# Reading an antibody interface with a DUF507 protein

The target, a DUF507-containing protein from Nitrospirota: MRVPKSWLPIIAKKIVSRIVSGGLVESKVPINELFRQTEALLYDELTVEDRLADEVRQILKSFDGEIERKRLDYKALFDMTKRRLIKERNIVI

The starting antibody Fv: VH: EVQLQQSGAELVKPGASVKLSCTASGFTFTDAEMHWVKQRPEQGLEWIGRIYPRNGELRYDPKFQGKATITADTSSNSAYLQVSSLTSEDTAVYYCARDGNRIVGMDYWGQGTSVTVSS VL: DIQMTQTTSSLSASLGDRVTISCRASQDIIDLLNWYQQKPDGTVKLLIYYADDLYSGVPSRFSGSGSGTDYSLTISNLEQEDVATYFCQQTLMIPSTFGGGTKLEIK

Here is the predicted structure of the unmutated complex.
Amino acid sequence: MRVPKSWLPIIAKKIVSRIVSGGLVESKVPINELFRQTEALLYDELTVEDRLADEVRQILKSFDGEIERKRLDYKALFDMTKRRLIKERNIVI
Amino acid sequence: EVQLQQSGAELVKPGASVKLSCTASGFTFTDAEMHWVKQRPEQGLEWIGRIYPRNGELRYDPKFQGKATITADTSSNSAYLQVSSLTSEDTAVYYCARDGNRIVGMDYWGQGTSVTVSS
Amino acid sequence: DIQMTQTTSSLSASLGDRVTISCRASQDIIDLLNWYQQKPDGTVKLLIYYADDLYSGVPSRFSGSGSGTDYSLTISNLEQEDVATYFCQQTLMIPSTFGGGTKLEIK
Repeated sequence: MRVPKSWLPIIAKKIVSRIVSGGLVESKVPINELFRQTEALLYDELTVEDRLADEVRQILKSFDGEIERKRLDYKALFDMTKRRLIKERNIVI
Repeated sequence: EVQLQQSGAELVKPGASVKLSCTASGFTFTDAEMHWVKQRPEQGLEWIGRIYPRNGELRYDPKFQGKATITADTSSNSAYLQVSSLTSEDTAVYYCARDGNRIVGMDYWGQGTSVTVSS
Repeated sequence: DIQMTQTTSSLSASLGDRVTISCRASQDIIDLLNWYQQKPDGTVKLLIYYADDLYSGVPSRFSGSGSGTDYSLTISNLEQEDVATYFCQQTLMIPSTFGGGTKLEIK
């Protein structure tokens, strides 16, 4: 994750505060719930690359025997698979 | 700015060993793999191997196993190539190159080190 | 090992021309192919990776194409600075291997 997890509450508070004090929305939920939802969205967005890397490792795990037997370059396959998933899913990293 | 500075030209005798250096700057040395490539006169490029400086993981072309030794020193941001039992076939220009984690290619190359083996 | 073949070892063209350099792999390399430029002074630069992705800072007159075993580098609007030897590289299997190179000269 690109930022420390401890910064997420601080960033979320700044975002929620700016939106609410600017009068851009009328909150239909308590302000604490809006803060928690914003923090969760930030966490999900900031961890997408880590989750993608884990997914690629899982995809390649089923090919471990073939990779070793054929002397395939795991790093090359990992990077290629990750790149294809980013393109297919329109992930912004 | 990413730079790979290689050691100077070497004139060595058959049977000796040579150790070439490649010093990195402008990036986090432990985040990239370092490759070594050999180019003989009028020949193509030959991949020798690579090292991941973070953990020392090595890969070699089997043809260079026992002939070449790749090491890295994270304290000096340097990779090394030692070529042993030198013969005339080891006369070449040797390049180091960086391969970043998000690129499956050697995106920055050193200037090359000329090694001449003569009796 | 995977053999990479560049059948044209030398190519001569005029300024402004469009040239195509071919590279063939001895087996399917699933687009794990790079192109490099080596200038006469020995300077080497990455041009293309993943067969058709342009490396940052490389002029758009360079492009890559192909799939499977057959790949190409195209240089449009040839300039004097493009005088170099061009190498393809496969990264699917260890050891990684290069084509023999194609030397480009300007008439």

The site runs from K70 through a short loop (R71, L72, D73) and along a helix presenting K75, A76, D79, M80, R83, R84 and K87. Target residues have no prefix, while H: and L: mark the binder's heavy and light chains, each numbered sequentially. All structures and binding effects here are computed, not measured. Each design is built on, and compared with, the best so far, called the incumbent.

## The target loop and the M80 helix

If H:D99Y + L:I94F were made, would binding suffer?

Prediction: No, it would improve, and both mutations carry forward. H:Y99 trades a salt bridge with K75 for packing against it. L:F94 keeps the backbone hydrogen bonding to R71 and spreads across R71, L72 and D73. Broader packing may outweigh the lost salt bridges, which include H:E33 to K75 and H:R50 to D73.

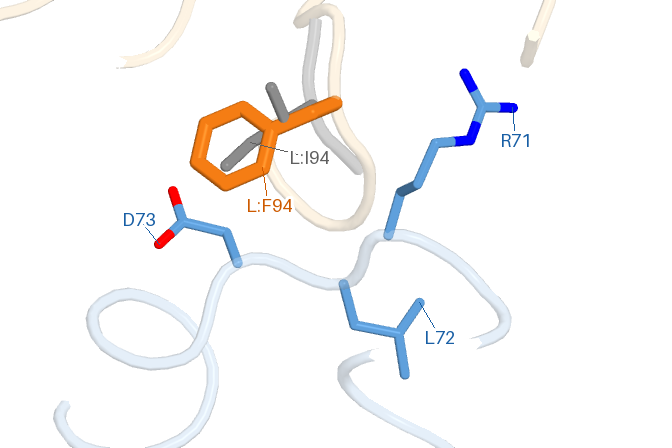
L:I94F beside R71, L72 and D73, with the old side chain gray, the new one orange and target residues blue. The close-ups each come from a single predicted structure, whose polar contacts are dashed; the text counts only contacts that most of the models share.

Does L:D52K + L:F94K bind better or worse than the incumbent?

Prediction: Worse. L:52 gives up its salt bridge with R83, and L:94 its hold on the loop. Neither lysine finds a lasting partner, plausibly because the site is already rich in positive charge.

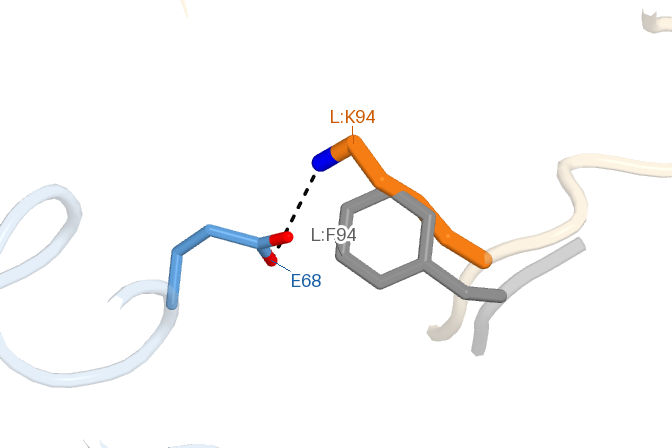
L:F94K with E68, the old binder laid onto the new pose.

Does H:I103L + L:Y50R compromise recognition?

Prediction: Yes. H:103 stays marginal. L:Y50 lay against D79, M80 and R83 and hydrogen-bonded to the helix backbone. Arginine loses those bonds and brings positive charge close to R83, the likelier cause.

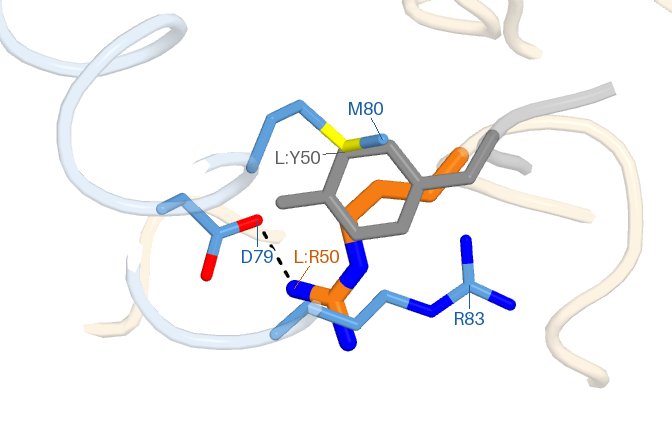
L:Y50R beside D79, M80 and R83.

Would binding suffer with L:I30L + L:L32A?

Prediction: Yes. L:L30 still meets M80, but alanine at L:32 leaves A76 and only grazes M80, probably uncovering a hydrophobic patch.

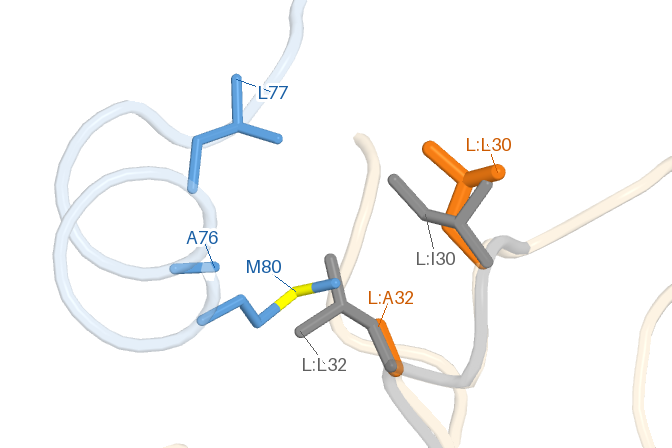
L:I30L + L:L32A beside A76, L77 and M80.

How does L:Y50D + L:F94D compare with the incumbent?

Prediction: It binds far worse, and no reliable complex emerges. The rings that covered M80 and the loop become short carboxylates, which are costly to bury and may be repelled by D79 and D73.

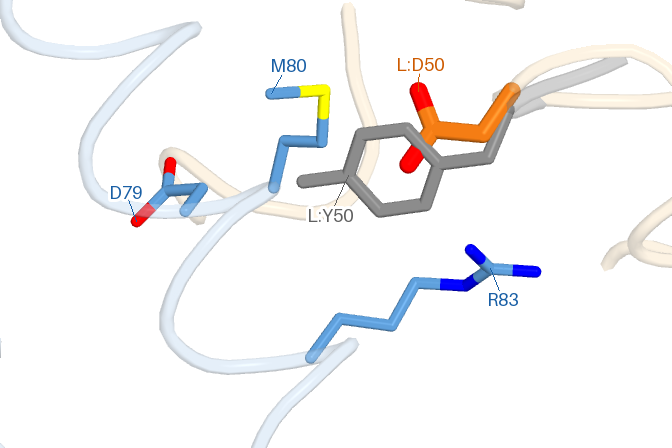
L:Y50D laid onto the earlier pose, beside D79, M80 and R83.

Is recognition compromised by L:D52G + L:D53T?

Prediction: Yes, severely, and the binder's placement becomes uncertain. Both aspartates paired with R83, and L:D53 also with K87. Neutral replacements presumably leave this basic patch without its countercharge.

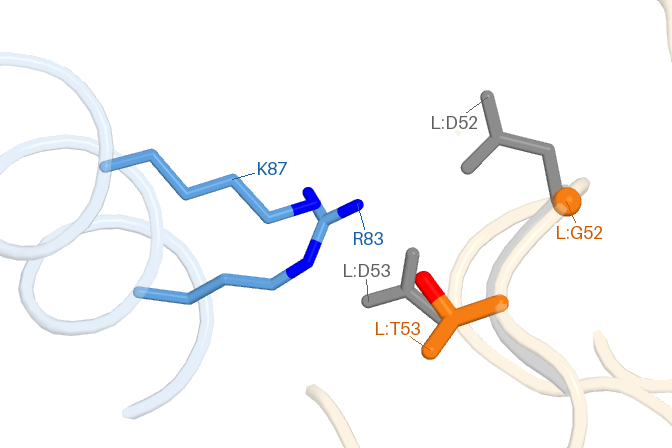
L:D52G + L:D53T laid onto the earlier pose, beside R83 and K87.

## The heavy chain's third loop and its light-chain neighbors

If H:Y99F + H:G100W were made, would binding suffer?

Prediction: Yes, greatly, with no dependable pose. H:Y99 rested against K75, and H:G100 just brushed it. Tryptophan may not fit where glycine sat, though the tyrosine hydroxyl disappears too.

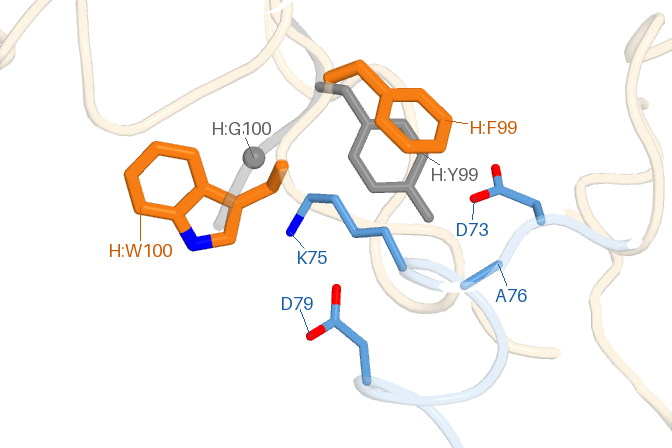
H:Y99F + H:G100W laid onto the earlier pose, beside D73, K75, A76 and D79.

Is H:Y99D + H:I103F + L:L92F a better or worse binder?

Prediction: Worse. H:D99 regains its salt bridge with K75, H:F103 reaches K82, R83 and I86, and L:F92 adds L77 to its L72 contact. However, the pose shifts, and the salt bridges from L:D52 to R83 and H:R102 to E49 break. New contacts need not mean a better fit.

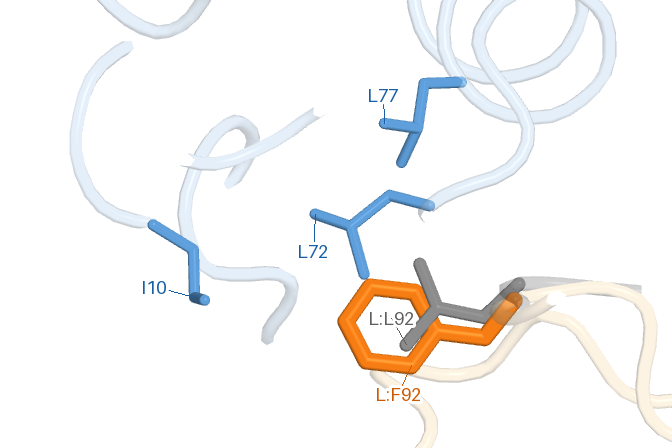
L:L92F with I10, L72 and L77, the old binder laid onto the new pose.

Does H:N101Y + L:I30W compromise recognition?

Prediction: No, it is about the same, so the incumbent stays. H:101 still only skims K75. L:W30 extends from M80 to L72 and L77, so there seems to be room for bulk, without evident reward.

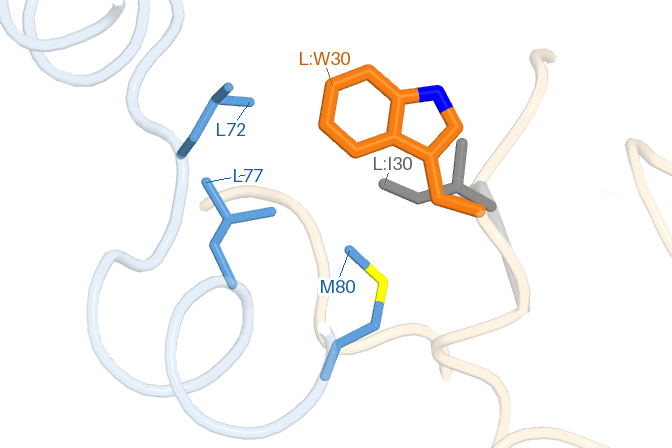
L:I30W beside L72, L77 and M80.

Would H:N101F + L:P95A weaken binding?

Prediction: Yes, sharply. The faint contacts of H:101 with K75 and L:95 with R71 vanish, and L:M93 and L:F94 both leave L72. Since a similar ring at H:101 was just tolerated, suspicion falls on losing the proline, which may brace its loop.

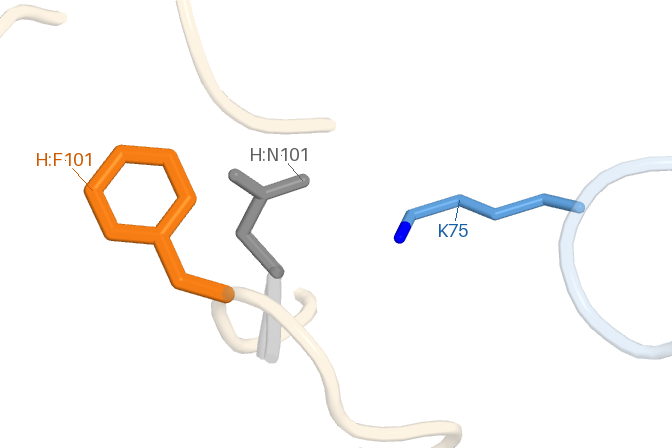
H:N101F beside K75.

## Around D73, K75 and D79

Does H:E33Y + L:M93Q bind better or worse than the incumbent?

Prediction: Better, and this becomes the incumbent. Tyrosine keeps the packing against K75 while removing a negative charge near D73, which may help H:R50 regain its salt bridge there. L:93 exchanges L72 for contact with R71 and a hydrogen bond to the K70 backbone. Either mutation could be responsible, and the gain comes despite L:D52 losing R83.

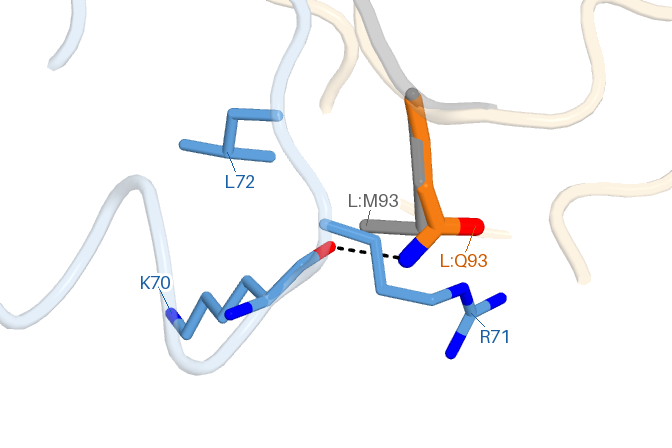
L:M93Q with K70, R71 and L72, the old binder laid onto the new pose.

Does recognition suffer with H:N101L + L:Y50W + L:F94R?

Prediction: Yes. H:L101 gains a hydrogen bond to K75 through its backbone, but L:W50, though covering the same helix residues, lacks tyrosine's bond to the M80 backbone. L:R94 keeps its hydrogen bonds to R71 yet stops packing against L72 and D73. Either light-chain loss could explain the drop.

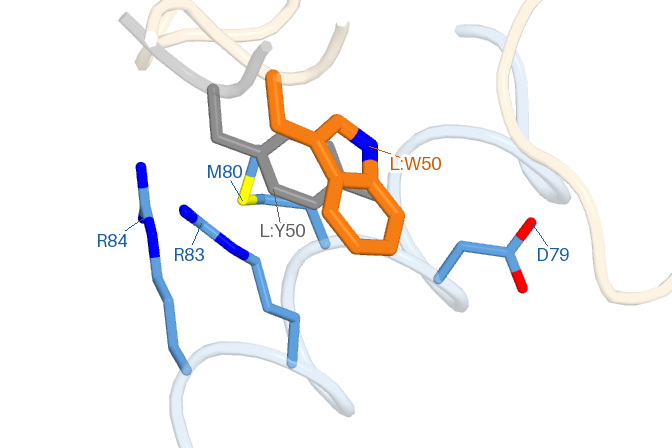
L:Y50W beside D79, M80, R83 and R84.

If H:R102K + L:D31L + L:D52P were made, would binding suffer?

Prediction: No, it would hold roughly steady, and the incumbent remains. The salt bridges from H:R102 to E49 and L:D31 to R84 go, suggesting that these outlying pairs matter little. L:52 has no stable contact before or after.

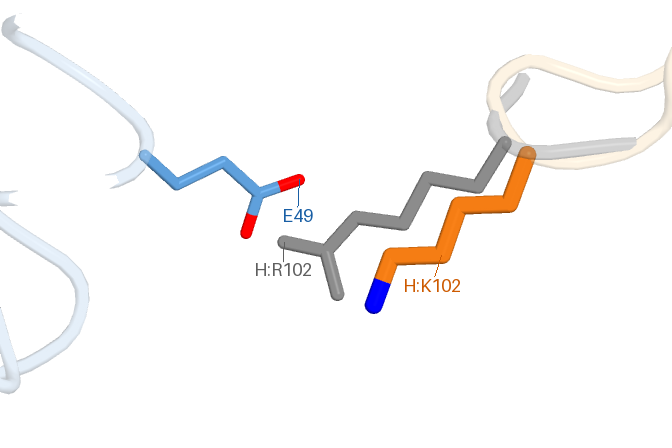
H:R102K beside E49.

Where does H:Y33R + L:D53E + L:F94D stand against the incumbent?

Prediction: It binds far worse, and cannot be placed with confidence. Arginine puts positive charge where tyrosine met K75, glutamate lengthens the partner of R83 and K87, and aspartate replaces the ring over the loop. Their effects cannot be separated, though both designs containing L:F94D fare very badly.

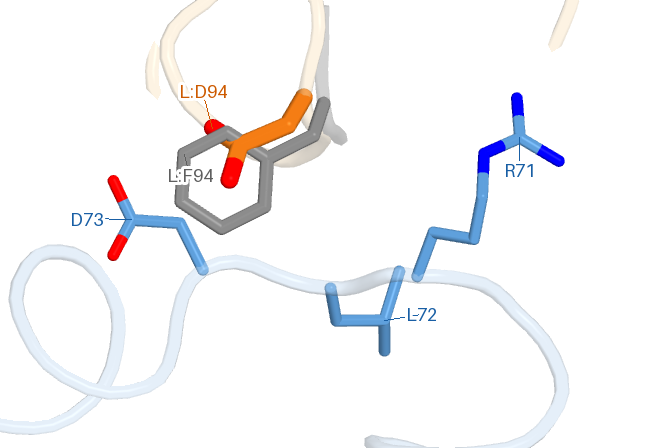
L:F94D laid onto the earlier pose, beside R71, L72 and D73.

Does H:A32P + H:R102S compromise recognition?

Prediction: No, it is essentially unaffected, and neither mutation is kept. H:32 stays clear of the target, H:V104 picks up A76, and the E49 salt bridge again appears dispensable.

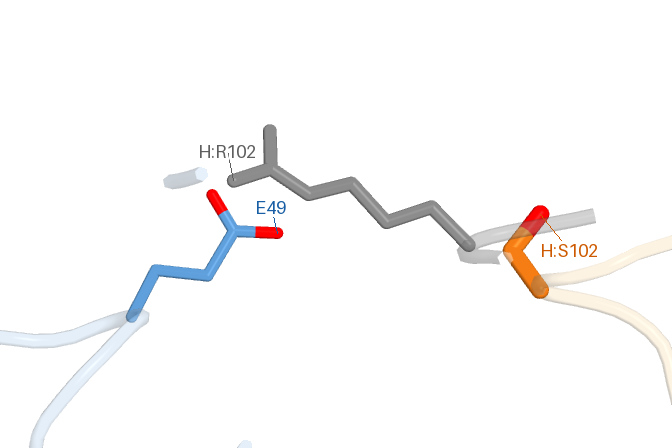
H:R102S beside E49.

Would binding suffer under H:Y99F + H:G100N?

Prediction: Yes. Both positions lose their light contacts around K75 and D79, and L:Y50 loses its bond to the M80 backbone. Such slender contacts leave the cause unclear, though the hydroxyl or glycine's compactness may matter.

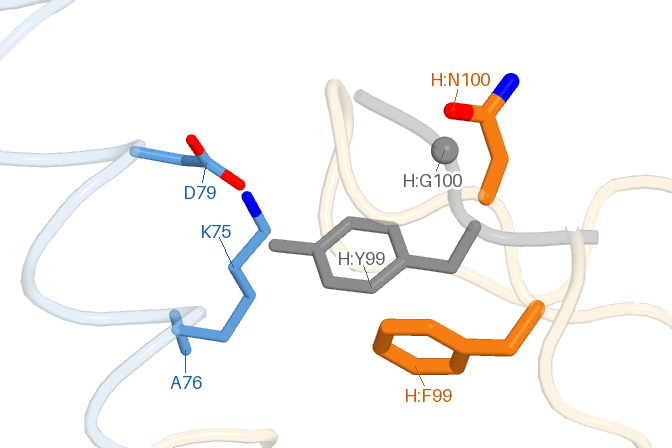
H:Y99F + H:G100N beside K75, A76 and D79.

Does H:R50G + H:G100E + L:L92H bind better or worse?

Prediction: Far worse, with no trustworthy binding arrangement. D73 loses its arginine partner, a glutamate arrives near D79, and polar histidine replaces the leucine against L72. Any of these could contribute.

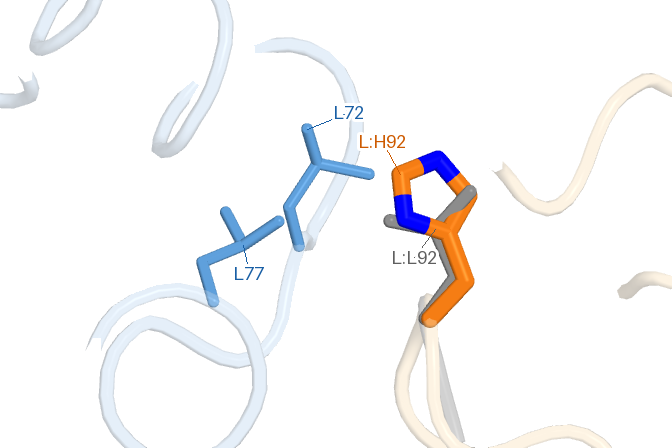
L:L92H laid onto the earlier pose, beside L72 and L77.

Does H:N101S + H:V104G + H:G105A compromise recognition?

Prediction: No, recognition improves, and all three are kept. Serine hydrogen-bonds to K75, which asparagine only grazed. H:104 and H:105 make no lasting contact but may reshape their loop, since H:Y99 now lies against D79 and hydrogen-bonds to it. Meanwhile L:D31 loses R84 and L:L32 leaves A76.

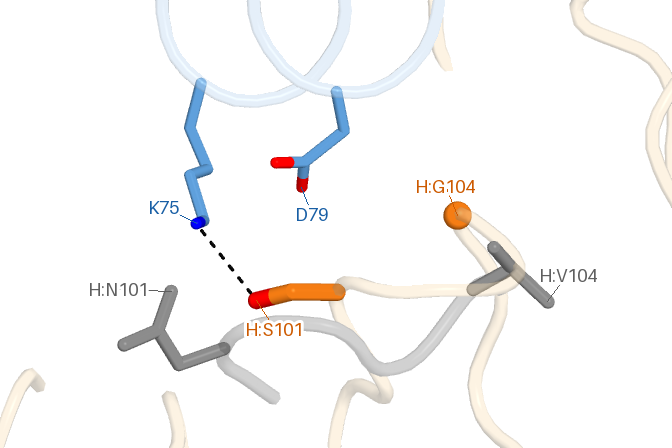
H:N101S + H:V104G beside K75 and D79.

## What this target wants

That last design is the overall best, predicted to bind far better than the start. It carries H:E33Y + H:D99Y + H:N101S + H:V104G + H:G105A + L:M93Q + L:I94F.

Its sequence: VH: EVQLQQSGAELVKPGASVKLSCTASGFTFTDAYMHWVKQRPEQGLEWIGRIYPRNGELRYDPKFQGKATITADTSSNSAYLQVSSLTSEDTAVYYCARYGSRIGAMDYWGQGTSVTVSS VL: DIQMTQTTSSLSASLGDRVTISCRASQDIIDLLNWYQQKPDGTVKLLIYYADDLYSGVPSRFSGSGSGTDYSLTISNLEQEDVATYFCQQTLQFPSTFGGGTKLEIK

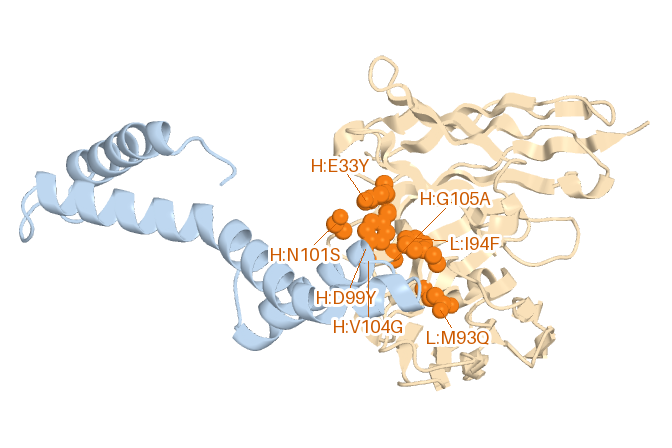
The final complex, with the target pale blue, the binder pale orange and side chains that differ from the start as orange spheres.

Along the target loop, the predictions favor leucine at L:92 against L72, glutamine at L:93 reaching the K70 backbone, phenylalanine at L:94, proline at L:95 and arginine at H:50 opposite D73. Around K75 and D79, they favor tyrosines at H:33 and H:99, glycine at H:100 and a small hydrogen-bonding residue at H:101. M80 suits hydrophobic side chains at L:30 and L:32 together with tyrosine at L:50, while R83 and K87 suit aspartate at L:53. The salt bridges to E49 and R84 look optional.

The predictions disfavor charge at L:50 or L:94, replacing H:G100, shrinking L:L32 and stripping the acids that face R83. Because every design combines mutations, these preferences for individual positions remain inferences.